A tryptophan on a helix near the target's C terminus marks this site, alongside a leucine on a neighbouring strand, with a histidine, a tyrosine and several acidic residues nearby. The target is an 8-oxo-dGTP diphosphatase from Legionellaceae, possibly one domain of it, and the binder is a 72-residue miniprotein. Every structure and outcome here is a prediction, with no affinity measurements behind it.

Target sequence: MKVAIAVIYNSEQQILITKRAAHIPHGGFWEFPGGKLESHETPEAALLREIKEEVGLDVIQYDFLSQIDEPREKDTLSLFVFLIHQFHGEAKRLESQADLMWVKPHELRQFQFPATNQSILTWIDEHFSSKIDNRAC

Starting binder: QPALTEAQRRELRRLAREIFRERAAAGPAPSPLTWEENRALDRELRRRFGARVQQRARIFVIFSLVELRLAQ

Modelled complex:
């Protein structure tokens, strides 16, 4: 299975996160927007389509961050992770999202994310490092 | 994968600034990095930092480049 995932970063250095509906698997958890590739679709095309469908943003500029491969019993889950840094429109809940927020990188740790997103959180934290948390001796 | 050290993060920020200035000096550079530019970056990061941290080093550089662009 192949999935495109977006770290959407705005000019105020905030990252877009969405909350899963309470009654679905992992309901109430937060996640980065994204979705499955269609059988003939590139990861880039899936990224643009899913972000428009889910949150209504028109993606203008993005960069590839990395691919995460998670082995599973029957297949491999491949996550294609992108950094979106220029877009048009206002983010909206256009599917079954319970909530949507723009969050400073240092605040992401206040939110509960699925295990599959933990590497992405580590990458963000590593770049934006909280100096305050690291001063305790 | 091992975490990036503070020394590695400082070096990566320095590298990102160098890449940013070279791209700006060559004229309007496309964003995102081209496929060829991404491969060249990956080879350089593997050479400088080794294979074990290359992925994290790449991601760090990409974030840094984007921030430099947005600060313009």

In the starting model, the binder's third helix lies across the target's Leu65, Trp123 and His127, while its N-terminal loop reaches the target's Glu126. Replacements are always in the binder, and the residues they touch are the target's. Each step is built on the current lead and compared with it.

The first step combines Leu33Phe, Ile59Tyr and Phe63Tyr. In a binder loop, Leu33 makes a backbone hydrogen bond to Asp63. On the third helix, Ile59 rests against Leu65, Ser66 and Trp123, and Phe63 against Leu65, Leu83, His127 and Phe128. The variant comes out far behind in the prediction. Phe33 only grazes Asp63, Tyr59 trades Ser66 for Ile124, and Tyr63 hydrogen-bonds to Tyr9 but leaves Leu65 and Phe128. Extra bulk and hydroxyls probably fit this largely nonpolar patch poorly.

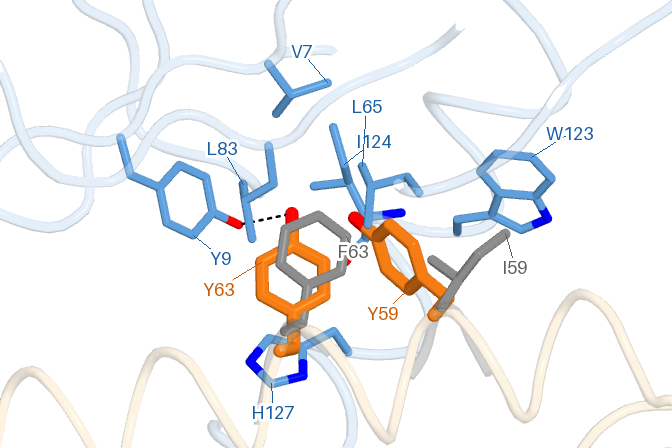
Phe63Tyr and Ile59Tyr near the target's Tyr9, Leu65, Trp123 and His127, with old side chains gray, new ones orange and target residues blue. These views use one predicted model apiece and draw its polar contacts as dashes; the text goes by what most predictions agree on, which may be fewer bonds.

Arg69Phe replaces a residue late in the third helix that just brushes Gln61 and His85. The prediction comes out about level, so the starting design stays. The ring finds no lasting partner, and apparently little is given up either.

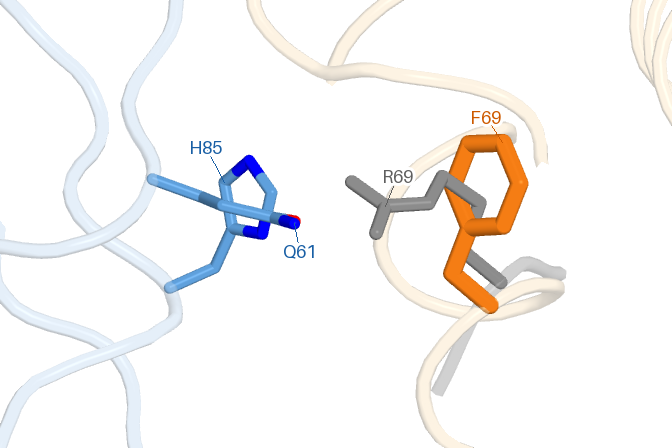
Arg69Phe beside the target's Gln61 and His85.

Next come Ser31Trp, Leu33Glu and Ile59Leu. Loop residue Ser31 skims Gln61 and Asp63, Leu33 bonds to Asp63, and Ile59 sits on Leu65, Ser66 and Trp123. By the model, this binder is much less likely to bind. Trp31 leans on Asp63, but Glu33 lets go, and Leu59 keeps only Leu65 and Trp123. The binder's Leu4 also loses Glu126. Placing an acid near the target's Asp63 may contribute, as may the altered branching at 59.

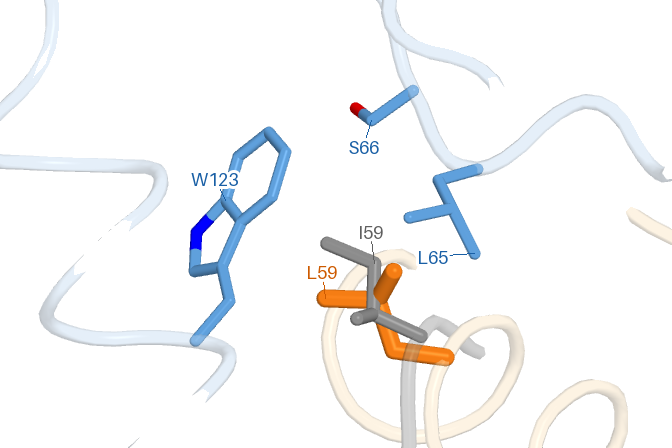
Ile59Leu with the target's Leu65, Ser66 and Trp123.

Arg58Lys, Ile59Phe and Leu70Ala all fall on the third helix. Arg58 hydrogen-bonds to the backbone of Phe64 and Leu65, Ile59 has its same partners, and Leu70 lies against Tyr9. This set comes out behind in the prediction. Lys58 keeps only the Leu65 bond and Ala70 loses contact. Phe59 spreads to Ile124 and His127 while the binder's Phe63 slips off Leu65, which suggests that the added ring crowds its neighbour.

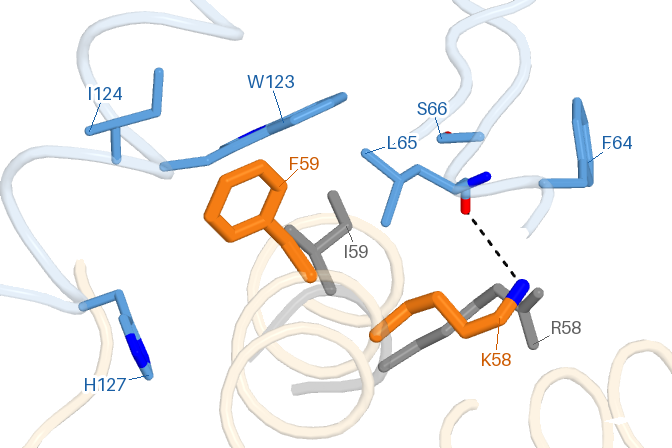
Ile59Phe and Arg58Lys near the target's Phe64, Leu65, Trp123 and His127.

Ala51Pro alters a binder loop residue with no persistent target contact. The model finds it about as likely to bind as the current lead. Proline stays clear of the target too, and the loop seems to tolerate its rigidity.

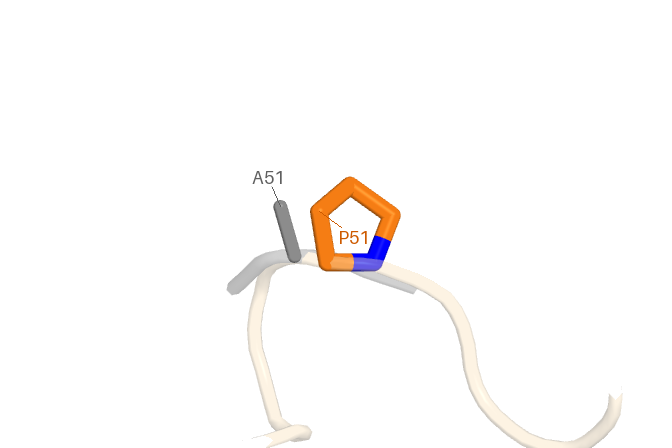
Ala51Pro, with no target residue close enough to draw.

Arg58Gln, on its own, replaces the side chain that bonds to the backbone of Phe64 and Leu65. The prediction is essentially unchanged, and the starting design remains the lead. Gln58 makes no stable contact, so those hydrogen bonds look dispensable, perhaps because water can satisfy an exposed strand edge about as well.

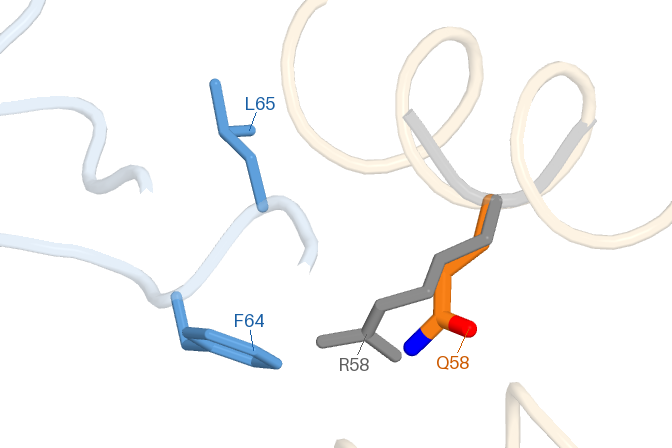
Arg58Gln beside the target's Phe64 and Leu65.

The following step changes each binder helix, with Arg9Lys, Asn38Arg and Ser64Thr. Arg9 is barely within reach of Glu126, Asn38 has no regular partner, and Ser64 grazes His127. The variant comes out ahead in the prediction and becomes the current lead. Lys9 lies against Glu126 and hydrogen-bonds to its backbone, Arg38 rests on Phe64, and Thr64 remains marginal. New contacts on either flank of the central patch plausibly help, though their shares cannot be separated.

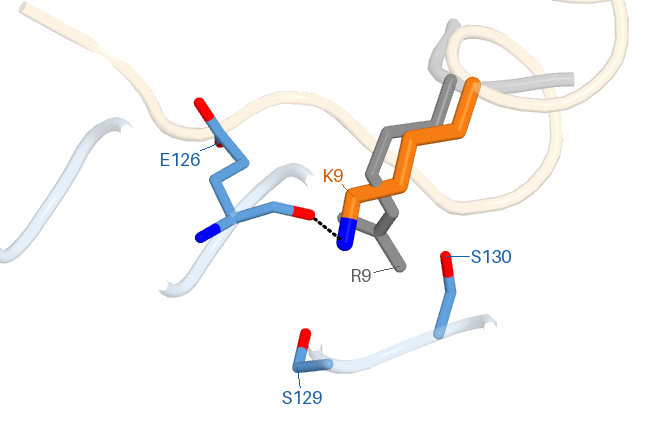
Arg9Lys near the target's Glu126, Ser129 and Ser130.

Lys9Arg, Glu67Asp and Arg69Gln are then tried together. Lys9 holds Glu126, third-helix Glu67 hydrogen-bonds to Tyr9 and His127, and Arg69 skims Gln61 and His85. The result is about even in the prediction, and none is kept. Asp67 preserves those bonds and adds a salt bridge to Lys131, and Gln69 bonds to Gln61, but Arg9 moves from Glu126 to Ser130. Gains and losses may cancel.

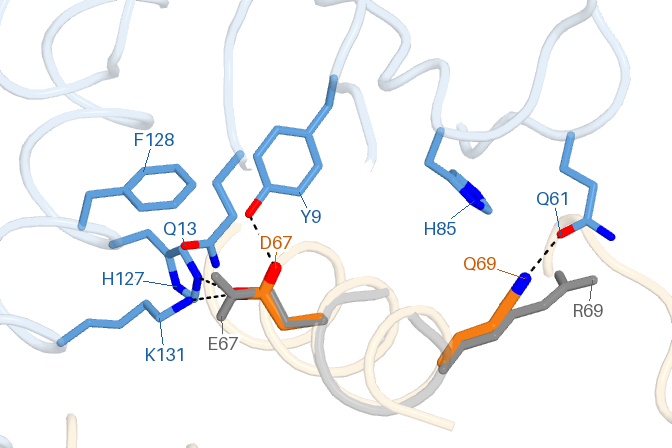
Glu67Asp and Arg69Gln among the target's Tyr9, Gln61, His85, His127 and Lys131.

Another step brings Arg38Phe, Arg58Ile and Ile59Leu. In the lead, Arg38 rests on Phe64, Arg58 bonds to the Leu65 backbone, and Ile59 contacts Leu65 and Trp123. Binding is far less likely, by the model. No reliable pose emerges, so contacts cannot explain the drop. Since Arg58 could earlier give way to glutamine, the loss of its bond alone is an unlikely cause.

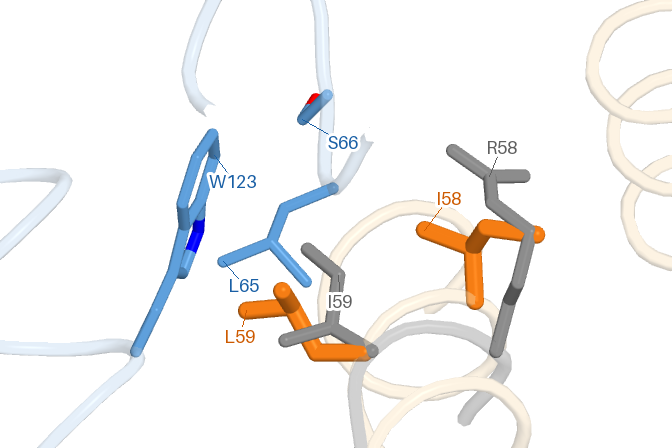
Ile59Leu and Arg58Ile with the target's Leu65, Ser66 and Trp123.

Ile59Lys singles out the residue lying on Leu65 and Trp123. It falls far behind in the prediction. Lys59 still reaches Trp123 but leaves Leu65, and the binder's Gln55 loses Ser66. Burying a charge here is probably costly. Together with the tyrosine, leucine and phenylalanine variants, this points to a spot that favors isoleucine's compact, nonpolar shape, although only lysine is tested alone.

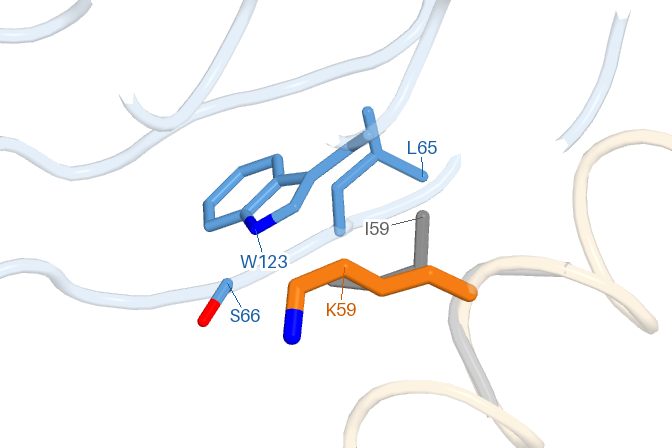
Ile59Lys against the target's Leu65, Ser66 and Trp123.

Leu4Ile, Phe60Leu and Phe63His follow. Leu4 touches Glu126 and makes a backbone hydrogen bond to it, Phe60 lies on His127, and Phe63 nestles among Leu65, Leu83, His127 and Phe128. The model rates the variant much less likely to bind and cannot place it with confidence. Giving up both phenyl rings probably removes much of the nonpolar packing around the target's His127.

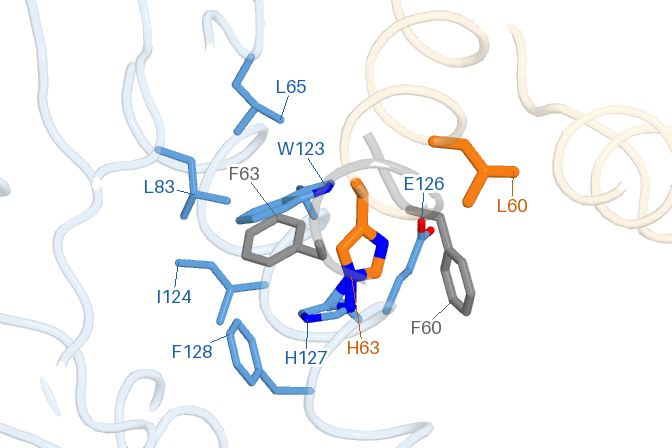
Phe63His and Phe60Leu near the target's Leu65, Leu83, His127 and Phe128.

Glu6Leu and Arg69Ser now accompany Phe63His. Glu6, on the first helix, has no lasting contact, Arg69 only brushes Gln61 and His85, and Phe63 fills the same hollow. This combination lands far behind in the prediction, again without a trustworthy pose. With its companions so peripheral, histidine is the main suspect. Like tyrosine, it brings polar atoms into a mostly hydrophobic setting.

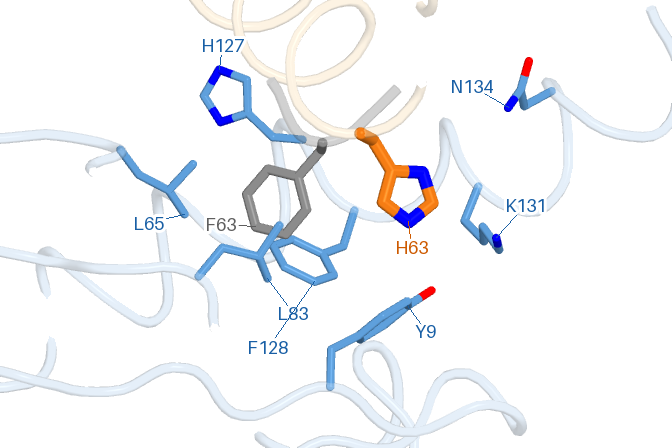
Phe63His among the target's Tyr9, Leu65, Leu83, His127 and Phe128.

The next set is Leu4Lys, Lys9Arg and Glu67Phe. Leu4 and Lys9 both hold Glu126, while Glu67 bonds to Tyr9 and His127. By the model, the variant is far less likely to bind. Lys4 detaches and Arg9 scarcely reaches Glu126. Phe67 packs among Tyr9, His127 and Phe128 but cannot replace the carboxylate's hydrogen bonds. Weakening both ends of the interface is a plausible explanation.

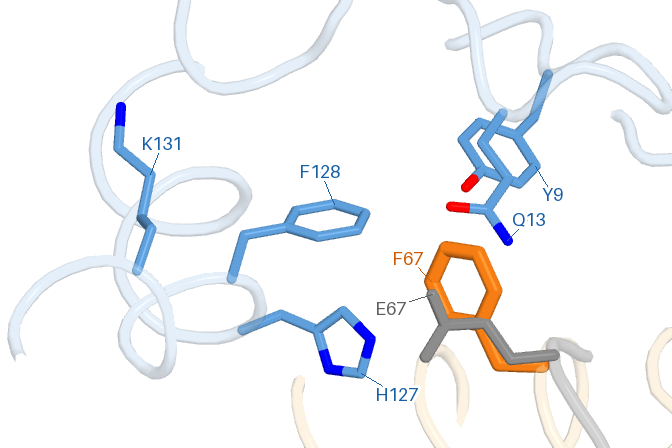
Glu67Phe with the target's Tyr9, His127 and Phe128.

Lys9Arg, Glu67Asp and Leu70Arg alter residues that engage Glu126, the Tyr9 and His127 pair, and Tyr9, respectively. The prediction shows little change, and the lead stands. Asp67 again keeps its bonds and pairs with Lys131, and Arg70 bonds to the backbone of Tyr9, Asn10 and His85. Arg9 loosens the hold on Glu126, which may offset these additions.

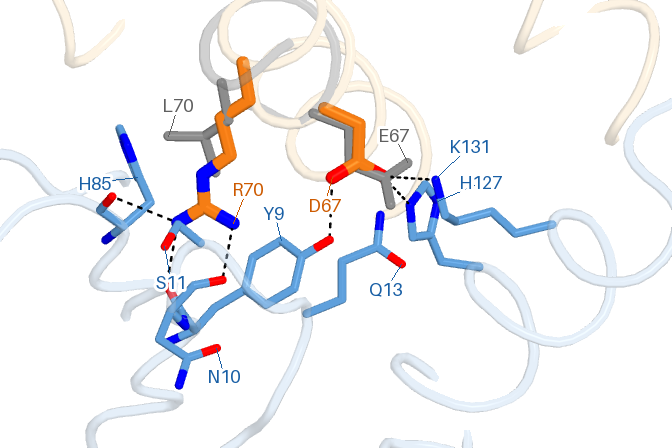
Glu67Asp and Leu70Arg near the target's Tyr9, Asn10, His85, His127 and Lys131.

Ser31Ile and Trp35Arg are then joined with Glu67Asp. Ser31 has no settled contact in this lead, second-helix Trp35 rests on Phe64, and Glu67 bonds to Tyr9 and His127. This design is more likely to bind, by the model, and all its replacements are carried forward. Ile31 grazes Gln61 and Arg35 leaves the target. Asp67 bonds to Tyr9, Gln13 and His127 and forms a salt bridge with Lys131. The shorter acid may suit this polar cluster, with Lys9 retained this time, but the other replacements could equally matter.

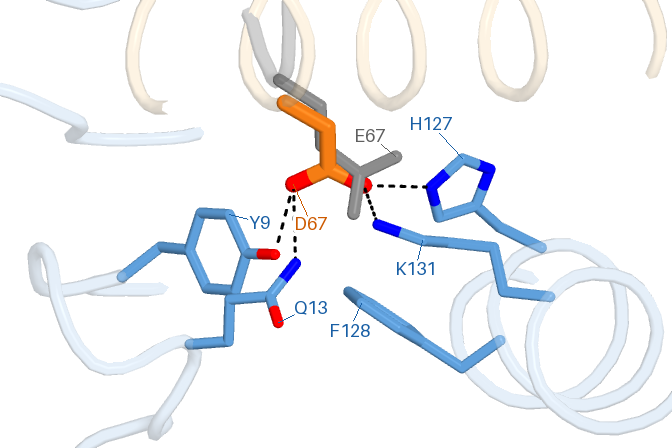
Glu67Asp among the target's Tyr9, Gln13, His127 and Lys131.

Arg38Gln, Ile62Asn and Leu70His come next. Arg38 lies on Phe64, third-helix Ile62 on Asp63 and Leu65, and Leu70 on Tyr9 and Ser11. The prediction puts the variant far behind. His70 keeps the same partners, but Gln38 and Asn62 barely reach the target, and the binder's Leu33 loses its bond to Asp63. Lost nonpolar cover over the target's Phe64 and Leu65 is a likely cause.

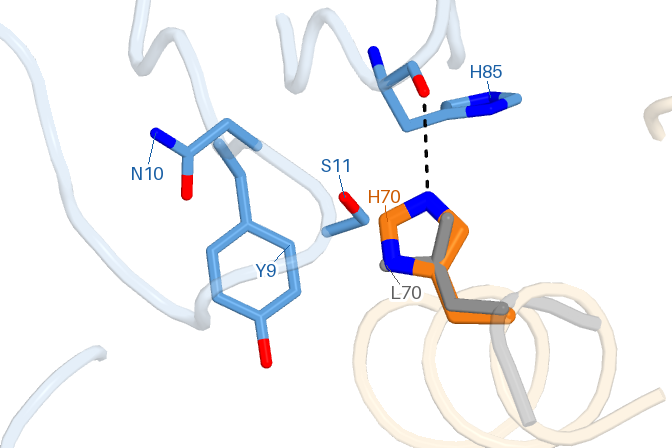
Leu70His beside the target's Tyr9, Asn10, Ser11 and His85.

Pro28Lys changes a binder loop residue that has no sustained contact with the target. It comes out ahead in the prediction and becomes the current lead. Lys28 makes no lasting contact either, and the binder's Leu70 comes off Tyr9, so the contacts do not explain the gain. A freer loop or the added positive charge might be responsible.

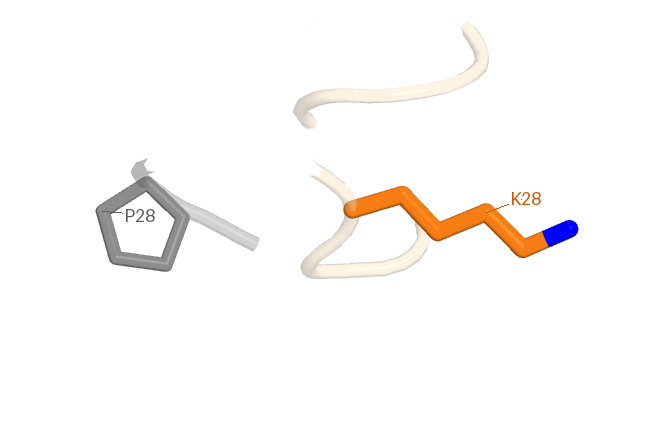
Pro28Lys, with the old binder laid onto the new pose and no target residue close enough to draw.

That design is the best of the run, far ahead of the start in the prediction and with a confidently modelled interface. It carries Arg9Lys, Pro28Lys, Ser31Ile, Trp35Arg, Asn38Arg, Ser64Thr and Glu67Asp. Its Asp67 keeps the hydrogen bonds, though the salt bridge to the target's Lys131 is no longer seen.

Final binder: QPALTEAQKRELRRLAREIFRERAAAGKAPIPLTREERRALDRELRRRFGARVQQRARIFVIFTLVDLRLAQ

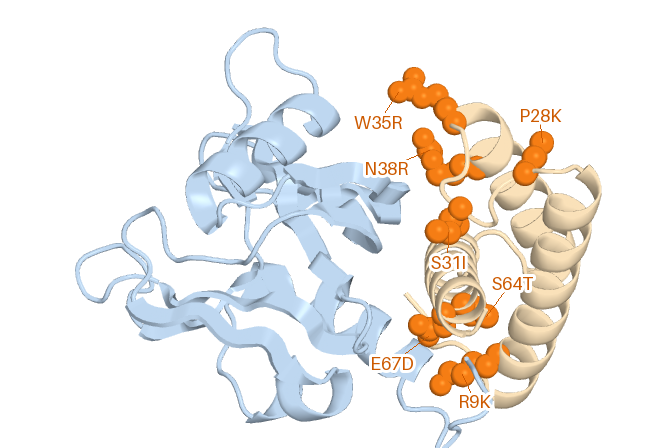
The final complex, with the target pale blue, the binder pale orange and side chains that differ from the start shown as orange spheres.

For this target, the predictions favor a nonpolar helix face, with binder Ile59 on Leu65 and Trp123, Ile62 on Leu65, Phe60 on His127, and Phe63 among Leu65, Leu83, His127 and Phe128. Around it they favor an acid at binder position 67 for Tyr9 and His127, Leu4 and Lys9 against Glu126, Arg38 over Phe64, and a backbone bond from Leu33 to Asp63. Lysine is preferred to proline at binder position 28, while 51, 58 and 69 tolerate some change. The predictions argue against a charge at 59 and, less directly since these come in combinations, against reshaping that isoleucine, putting polar side chains at 62 or 63, or trading the acid at 67 for a hydrophobic ring.